# Designing a minibinder for a helical surface of FliH

The binder covers a largely helical surface of the flagellar assembly protein FliH from Geoalkalibacter, where hydrophobic side chains lie alongside charged and polar ones. It is a 65-residue minibinder that meets this surface with three helices and a loop. All structures and binding effects described here are computed, and none has been measured.

Target sequence: MAVRAPVVESPRGEDSGGETAAQGISEEQLAEAYQRGREEALAEAGANLVSAADALGEALREISRLREGTLRRSTEDMVRLVMVIAEQVIGAEIATRPEFVLETLKQAMHHALKTDEYQVRVHPDDLAVVTDNKPLFMAAVSGLKNIRLETDPAITRGGCVVESQLGQVDATLDSRLDEIRRSLLAHLEES

Starting binder: SRSKYEALREALSFLAEEMGDEMVEMFISALPNDGILERALEVAKEEGDERIARILERELEKRRR

Modelled complex:
């Protein structure tokens, strides 16, 4: 019962010479002013919090856009690096394996529309190897009567172009590598 | 030379990690010579790169059909 006496006795404010008579303001008027001030401060703090959250959200969205752009450019450079390495591997194979062009030609003839005569263009440095192996290609294609071999210094070693009356197969290394490069870069744009 | 194939294997592994196995498969399927794939596979096996070795083996198997 007497346990609550200490809680209630926090009054310093009821001295008779206090504040009330000096200003003519009732305790009710003072309480209402205090409540209005508190409500206004809480509303202002709430609005500031919402504004700060909105600003943070915009900054996070901006950071996300910047990171994606940076990642995309890095991936494009990576594809270019892979292509350079692949070109160097192919170049090394051509330099050390004079028969490289024979594999290219075999595949190109398999894709060509069947006819009894083909015209094949290769780099001048590949002519001897293809000429020495001409009987192999004549035997491999049924009904083939002739292969005319020509040189074209614009064709990179290891590549070839196979032509006939029915069309052509461009098996040049430059065209193949450009197709790969374009396909990889196009895939990056779609993803 | 073998050092170029080591660089190629590393580049393919990097491509797989960044863009997925499908991109490596697309790249490899367009390479113009089975011998290049065979030598790259040899290097991938020597270096213990099972991911790249498996992709190369799959493409070589497709080409032999």
């Amino acid at each position: 019962m007497a346990v609550r006496a200490p809680v209630v006795e926090s009054p310093r404010g009821e001295d008779s010479g206090g504040e009330t008579a000096a200003q003519g303001i009732s305790e009710e008027q003072l309480a209402e002013a205090y409540q209005r001030g508190r409500e206004e401060a809480l509303a202002e703090a709430g609005a500031n919090l919402v504004s700060a959250a909105d600003a943070l959200g915009e900054a996070l969205r901006e950071i996300s856009r910047l990171r994606e752009g940076t990642l995309r450019r890095s991936t494009e450079d990576m594809v270019r690096l892979v292509m350079v390495i692949a070109e160097q591997v192919i170049g090394a194979e051509i330099a050390t394996r004079p028969e490289f062009v024979l594999e290219t030609l075999k595949q190109a003839m398999h894709h060509a529309l069947k006819t009894d005569e083909y015209q094949v263009r290769v780099h001048p440095d590949d002519l001897a190897v293809v000429t020495d192996n001409k009987p192999l290609f004549m035997a491999a294609v049924s009904g083939l009567k002739n292969i005319r071999l020509e040189t074209d210094p614009a064709i990179t070693r290891g590549g070839c172009v196979v032509e006939s009356q029915l069309g052509q197969v461009d098996a040049t290394l430059d065209s193949r590598l450009d197709e790969i490069r374009r396909s990889l870069l196009a895939h990056l744009e779609e993803s | 030379s073998r050092s170029k194939y080591e660089a190629l294997r590393e580049a393919l592994s990097f491509l797989a990690e960044e863009m997925g196995d499908e991109m490596v498969e697309m790249f490899i399927s367009a390479l113009p010579n089975d011998g290049i794939l065979e030598r790259a596979l040899e290097v991938a096996k020597e270096e213990g790169d099972e991911r790249i070795a498996r992709i190369l083996e799959r493409e070589l198997e497709k080409r032999r059909r």

Each design is made from the parent, meaning the best design so far, and is compared with it.

## Helix 2 and the hydrophobic patch

Ala30, in binder helix 2, rests against the target's Ile180. Does A30W damage predicted binding?

Result: It doesn't; predicted binding is about the same, and the parent stays. Trp30 keeps the Ile180 contact and reaches the target's Arg176. There seems to be room for bulk here, but little reward for it.

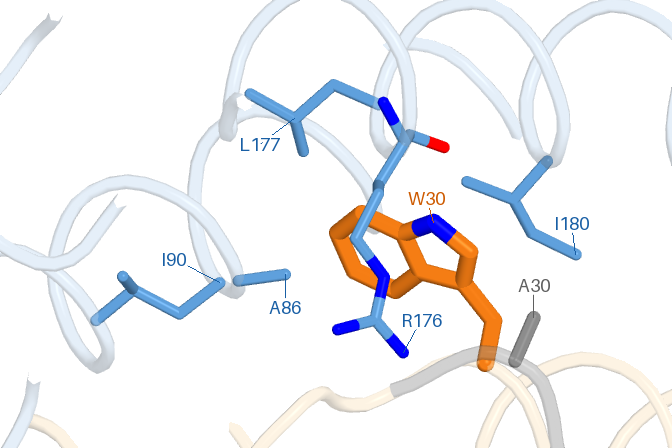
A30W with target Ala86, Ile90, Arg176, Leu177 and Ile180; close-ups show the old side chain in gray, the new one in orange and target residues in blue. Only one of the repeated predictions is pictured each time, with dashes for its possible hydrogen bonds; the text goes by what most predictions agree on, which may be fewer bonds.

The binder's Phe27, also in helix 2, sits among target Val82, Ala86, Ile180 and Leu184. How would binding shift with F27W?

Result: It is predicted to weaken, so Phe27 stays. Trp27 touches the same residues plus target Met83, while contacts shift elsewhere, with binder Pro32 leaving target Ile90. The larger ring may nudge the binder into a poorer fit.

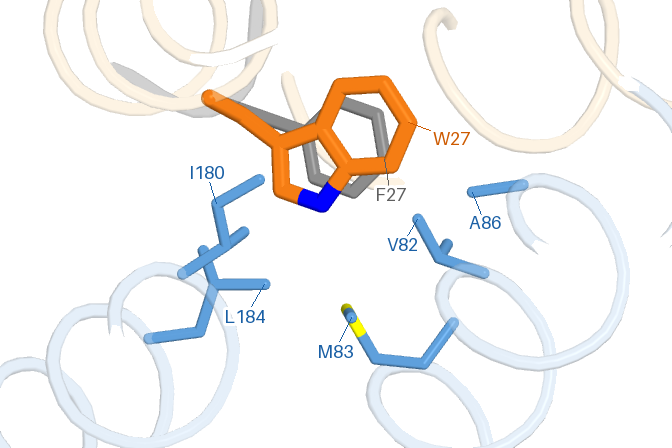
F27W with target Val82, Met83, Ala86, Ile180 and Leu184.

## Contacts across the three helices

Binder Ala7, in helix 1, grazes target Ile85. Binder Arg39, in helix 3, forms a salt bridge with target Glu93 and lies against the like-charged Arg97. What is the predicted effect of A7P/R39H on complex formation?

Result: Complex formation is predicted to be strongly disfavoured, and both edits are dropped. The binder cannot be placed reliably. Proline may disrupt helix 1, and histidine may pair poorly with Glu93, but their effects cannot be separated.

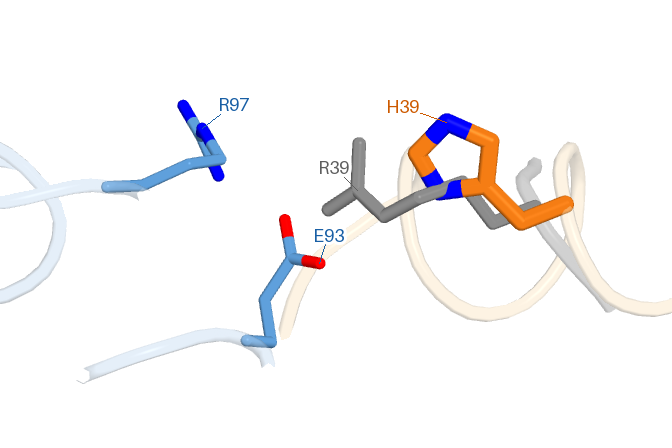
R39H with target Glu93 and Arg97.

Binder Ile36, in helix 3, nestles against target Val89, Ile90, Glu93 and Phe100, while binder Ala30 meets Ile180. In which direction does A30S/I36F push binding?

Result: Sharply downward in the prediction, and neither edit is kept. No dependable bound arrangement emerges. A rigid ring might crowd the space that isoleucine fills, although a polar serine beside Ile180 could also contribute.

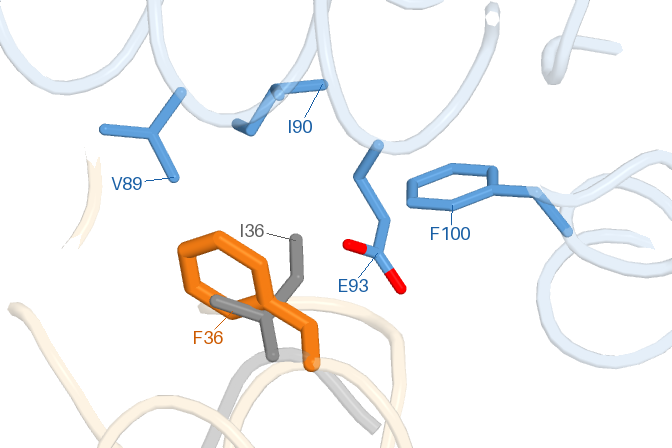
I36F with target Val89, Ile90, Glu93 and Phe100.

The binder's Phe27 presents its ring to target Val82, Ala86, Ile180 and Leu184. What is the verdict on F27M?

Result: Highly detrimental to predicted binding, so the parent stands. The modelled complex is too uncertain to read contacts from. Since flexible methionine and bulky tryptophan both lose ground, this patch probably selects for phenylalanine's size and shape as well as its hydrophobicity.

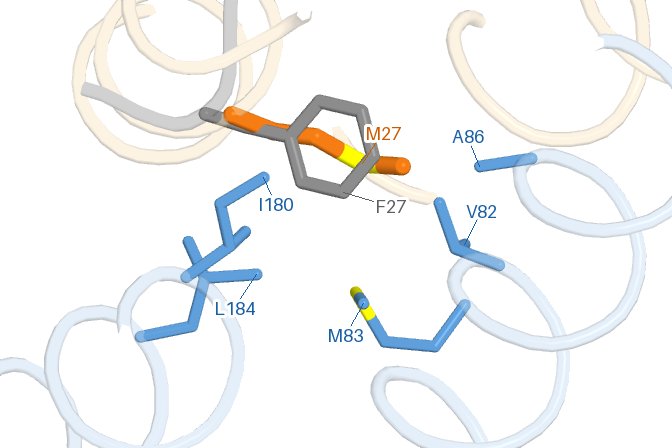
F27M with target Val82, Met83, Ala86, Ile180 and Leu184.

## Charged side chains on helices 3 and 1

In helix 3, binder Arg39 pairs with target Glu93 next to Arg97. Is R39P a gain-of-affinity edit?

Result: No, predicted affinity falls steeply, and the edit is discarded. The binder has no trustworthy placement. Proline removes the charge and lacks the backbone amide hydrogen that a helix uses, so it may well distort helix 3.

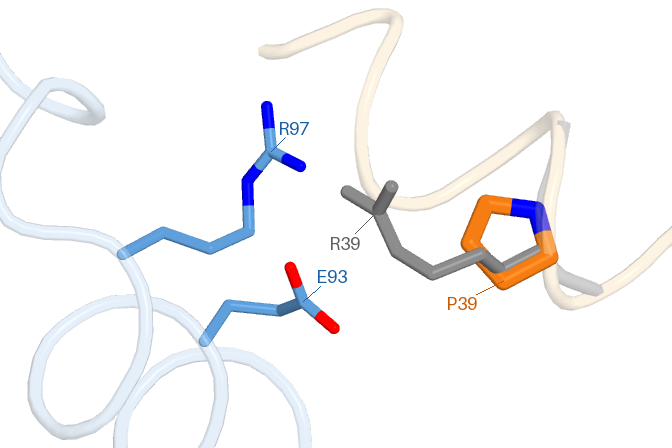
R39P, with the variant laid onto the parent's pose, beside target Glu93 and Arg97.

The parent thus retains Arg39 and its contacts with target Glu93 and Arg97. Does R39K harm binding?

Result: It doesn't; computed binding holds steady, and the parent is unchanged. Lys39 lies against Glu93 and preserves the salt bridge, still near Arg97. Another long, positive, helix-compatible residue apparently serves equally well.

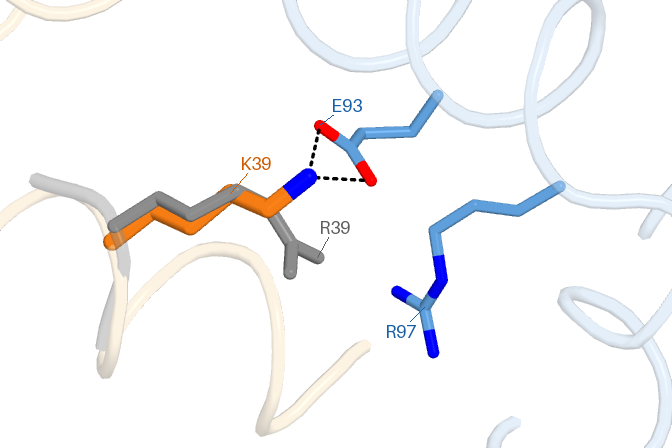
R39K with target Glu93 and Arg97.

Binder Glu18, in helix 1, leans on target Met78. How would binding respond to E18D?

Result: It is predicted to stay about level, so Glu18 remains. The shorter Asp18 scarcely reaches Met78, which suggests that this contact contributes little.

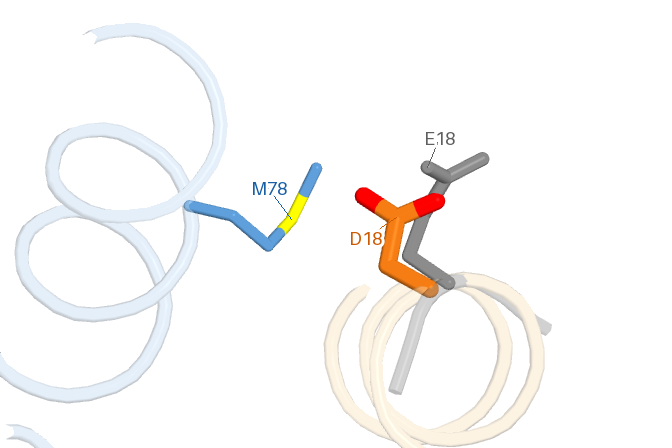
E18D with target Met78.

## The loop and the start of helix 3

Binder Gly35, early in helix 3, only brushes target Glu103. What do you predict G35Y does to complex formation?

Result: Complex formation is predicted to be favoured, and this design becomes the parent. Tyr35 lies against target Glu93 and Arg97. Binder Arg39 loses its salt bridge to Glu93, Asn33 its hydrogen bond to Glu103, and Met19 its contact with target Thr75. Laying a broad ring against long charged side chains plausibly outweighs those losses, and replacing glycine may also steady the helix.

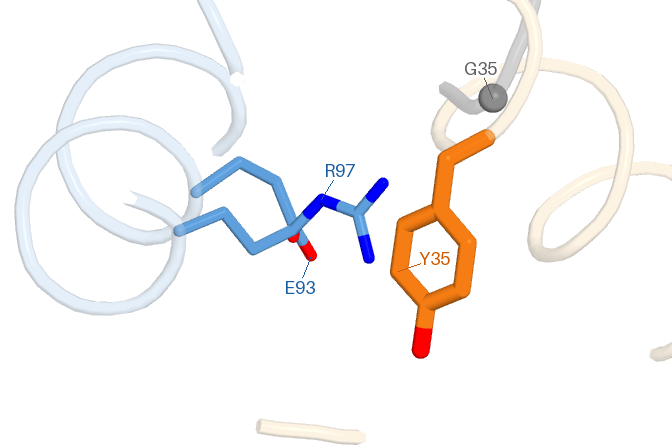
G35Y with target Glu93 and Arg97.

In this parent, the loop residue Asn33 contacts target Phe100 and Glu103. Which way does N33G push binding?

Result: Upward, as modelled, and the edit is carried forward. Gly33 hardly meets either residue, and binder Phe27 loses contact with target Ala86, so added packing is not the explanation. Binder Asp34 no longer sits near the like-charged Glu103, hinting that a more flexible loop relieves repulsion.

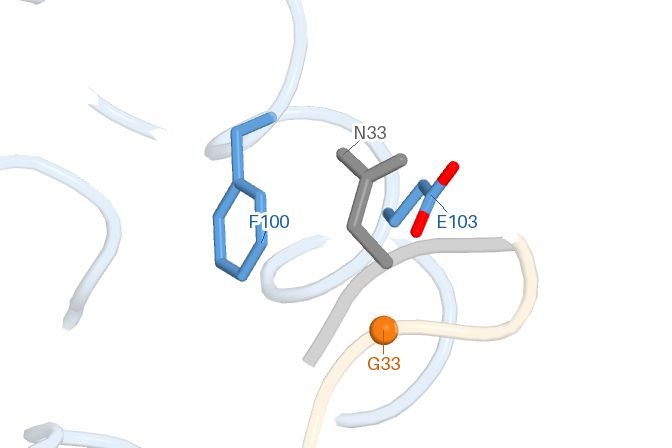
N33G with target Phe100 and Glu103.

## The face of helix 1

Binder Lys4, near the start of helix 1, touches target Val89 and Ala92. What is the verdict on K4L?

Result: Beneficial for predicted binding, and Leu4 joins the parent. It contacts target Gln88 and Val89, where a nonpolar side chain probably suits the valine better. Elsewhere, binder Asp34 gains a salt bridge to target Lys106, binder Glu18 loses one to target Arg67, and binder Tyr5 stops packing against Glu93. The gain may therefore not be purely local.

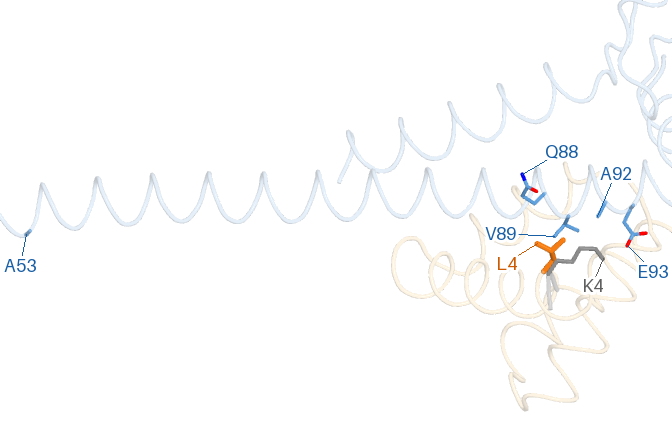
K4L with target Ala53, Gln88, Val89, Ala92 and Glu93.

## Packing along helices 1 and 2 and the loop

Binder Ala30 still sits against target Ile180. Is A30M a gain-of-affinity edit?

Result: No, predicted affinity is essentially unchanged, and the parent keeps alanine. Met30 touches target Glu179 as well as Ile180, while the bridge from binder Asp34 to target Lys106 disappears. As with tryptophan, extra reach alone seems to bring no net benefit.

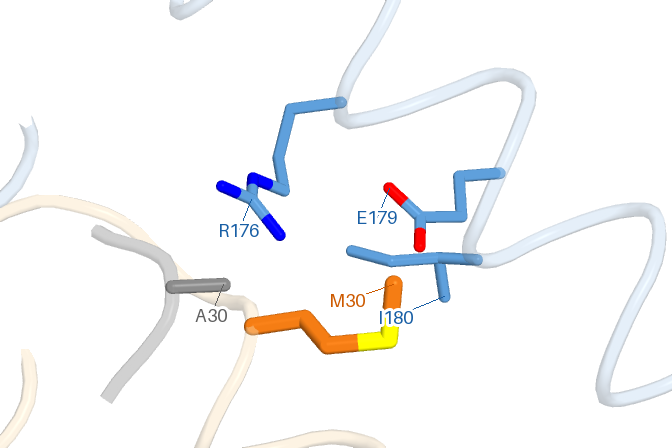
A30M with target Arg176, Glu179 and Ile180.

Binder Leu8, in helix 1, presses against target Ile85 and Val89. Does L8A damage binding?

Result: It does; predicted binding suffers, and Leu8 stays. Ala8 makes only glancing contact with Ile85, and nearby binder Ala7 and Ala11 lose their packing against target Ile85 and Val82, respectively. New contacts, including a salt bridge from binder Glu10 to target Arg61, apparently cannot replace this hydrophobic packing.

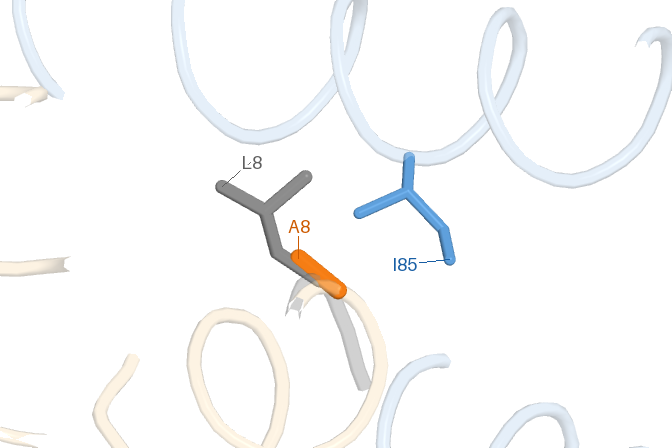
L8A, with the old binder laid onto the new pose, beside target Ile85.

The binder's Ala30 meets target Ile180 from near the end of helix 2. How would binding shift with A30P?

Result: It is expected to weaken, and the edit is set aside. Pro30 still touches Ile180, as binder Leu31 now does, but binder Pro32 loses target Leu173 and binder Met19 loses target His187. Because larger residues are tolerated here, proline's backbone constraint is a likelier cause than crowding.

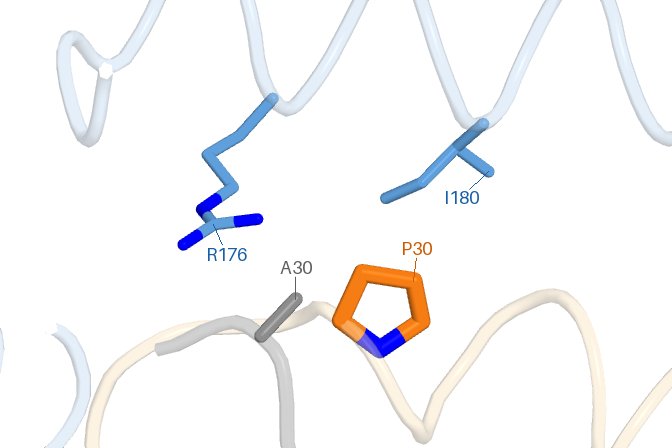
A30P with target Arg176 and Ile180.

Binder Pro32, in the loop, contacts target Ile90, Phe100 and Leu173, while binder Ala30 rests on Ile180. What outcome do you predict for complex formation with A30M/P32L?

Result: Complex formation is predicted to be favoured, and both edits are kept. Met30 touches target Glu179, and Leu32 touches Ile90. Between them, binder Leu31 gains contacts with target Ile90, Arg176 and Leu177, although binder Ile36 leaves Phe100. A30M alone is neutral in the same parent, which points to P32L, by itself or together with Met30. Removing proline may free the backbone so that Leu31 settles against the target.

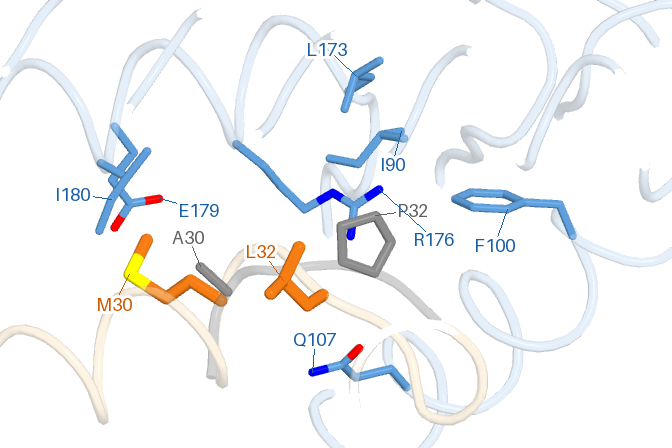
A30M/P32L with target Ile90, Phe100, Gln107, Leu173, Arg176, Glu179 and Ile180.

## The whole interface

The best design carries K4L/A30M/P32L/N33G/G35Y. Its predicted binding is far better than that of the starting binder, and its interface is modelled with confidence.

Final binder: SRSLYEALREALSFLAEEMGDEMVEMFISMLLGDYILERALEVAKEEGDERIARILERELEKRRR

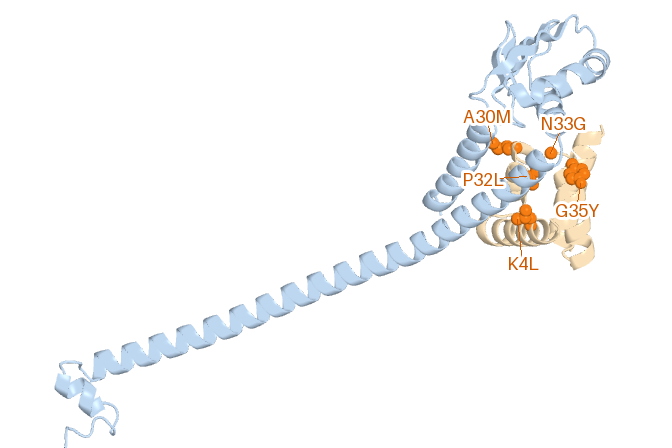
The final complex, with the target in pale blue, the binder in pale orange and side chains that differ from the start as orange spheres.

## What this surface wants from a binder

The predictions favour a closely fitted hydrophobic centre. Binder position 27 prefers phenylalanine against target Val82, Ala86, Ile180 and Leu184. Leucines at binder positions 4 and 8 cover target Val89, while binder Leu31, Leu32 and Ile36 gather around target Ile90, though the separate contributions of those three are untested.

Around that centre, the predictions favour glycine at binder position 33 and tyrosine at 35, facing target Glu93 and Arg97. In the starting binder, position 39 accepts arginine or lysine, and position 18 either acidic residue. Binder position 30 tolerates bulk without gaining from bulk alone.

The binder changes to avoid, on these predictions, are tryptophan or methionine at 27, trimming Leu8 to alanine, and proline at helical positions 30 and 39. The pairs A7P/R39H and A30S/I36F are also strongly disfavoured, with the share of each edit unresolved.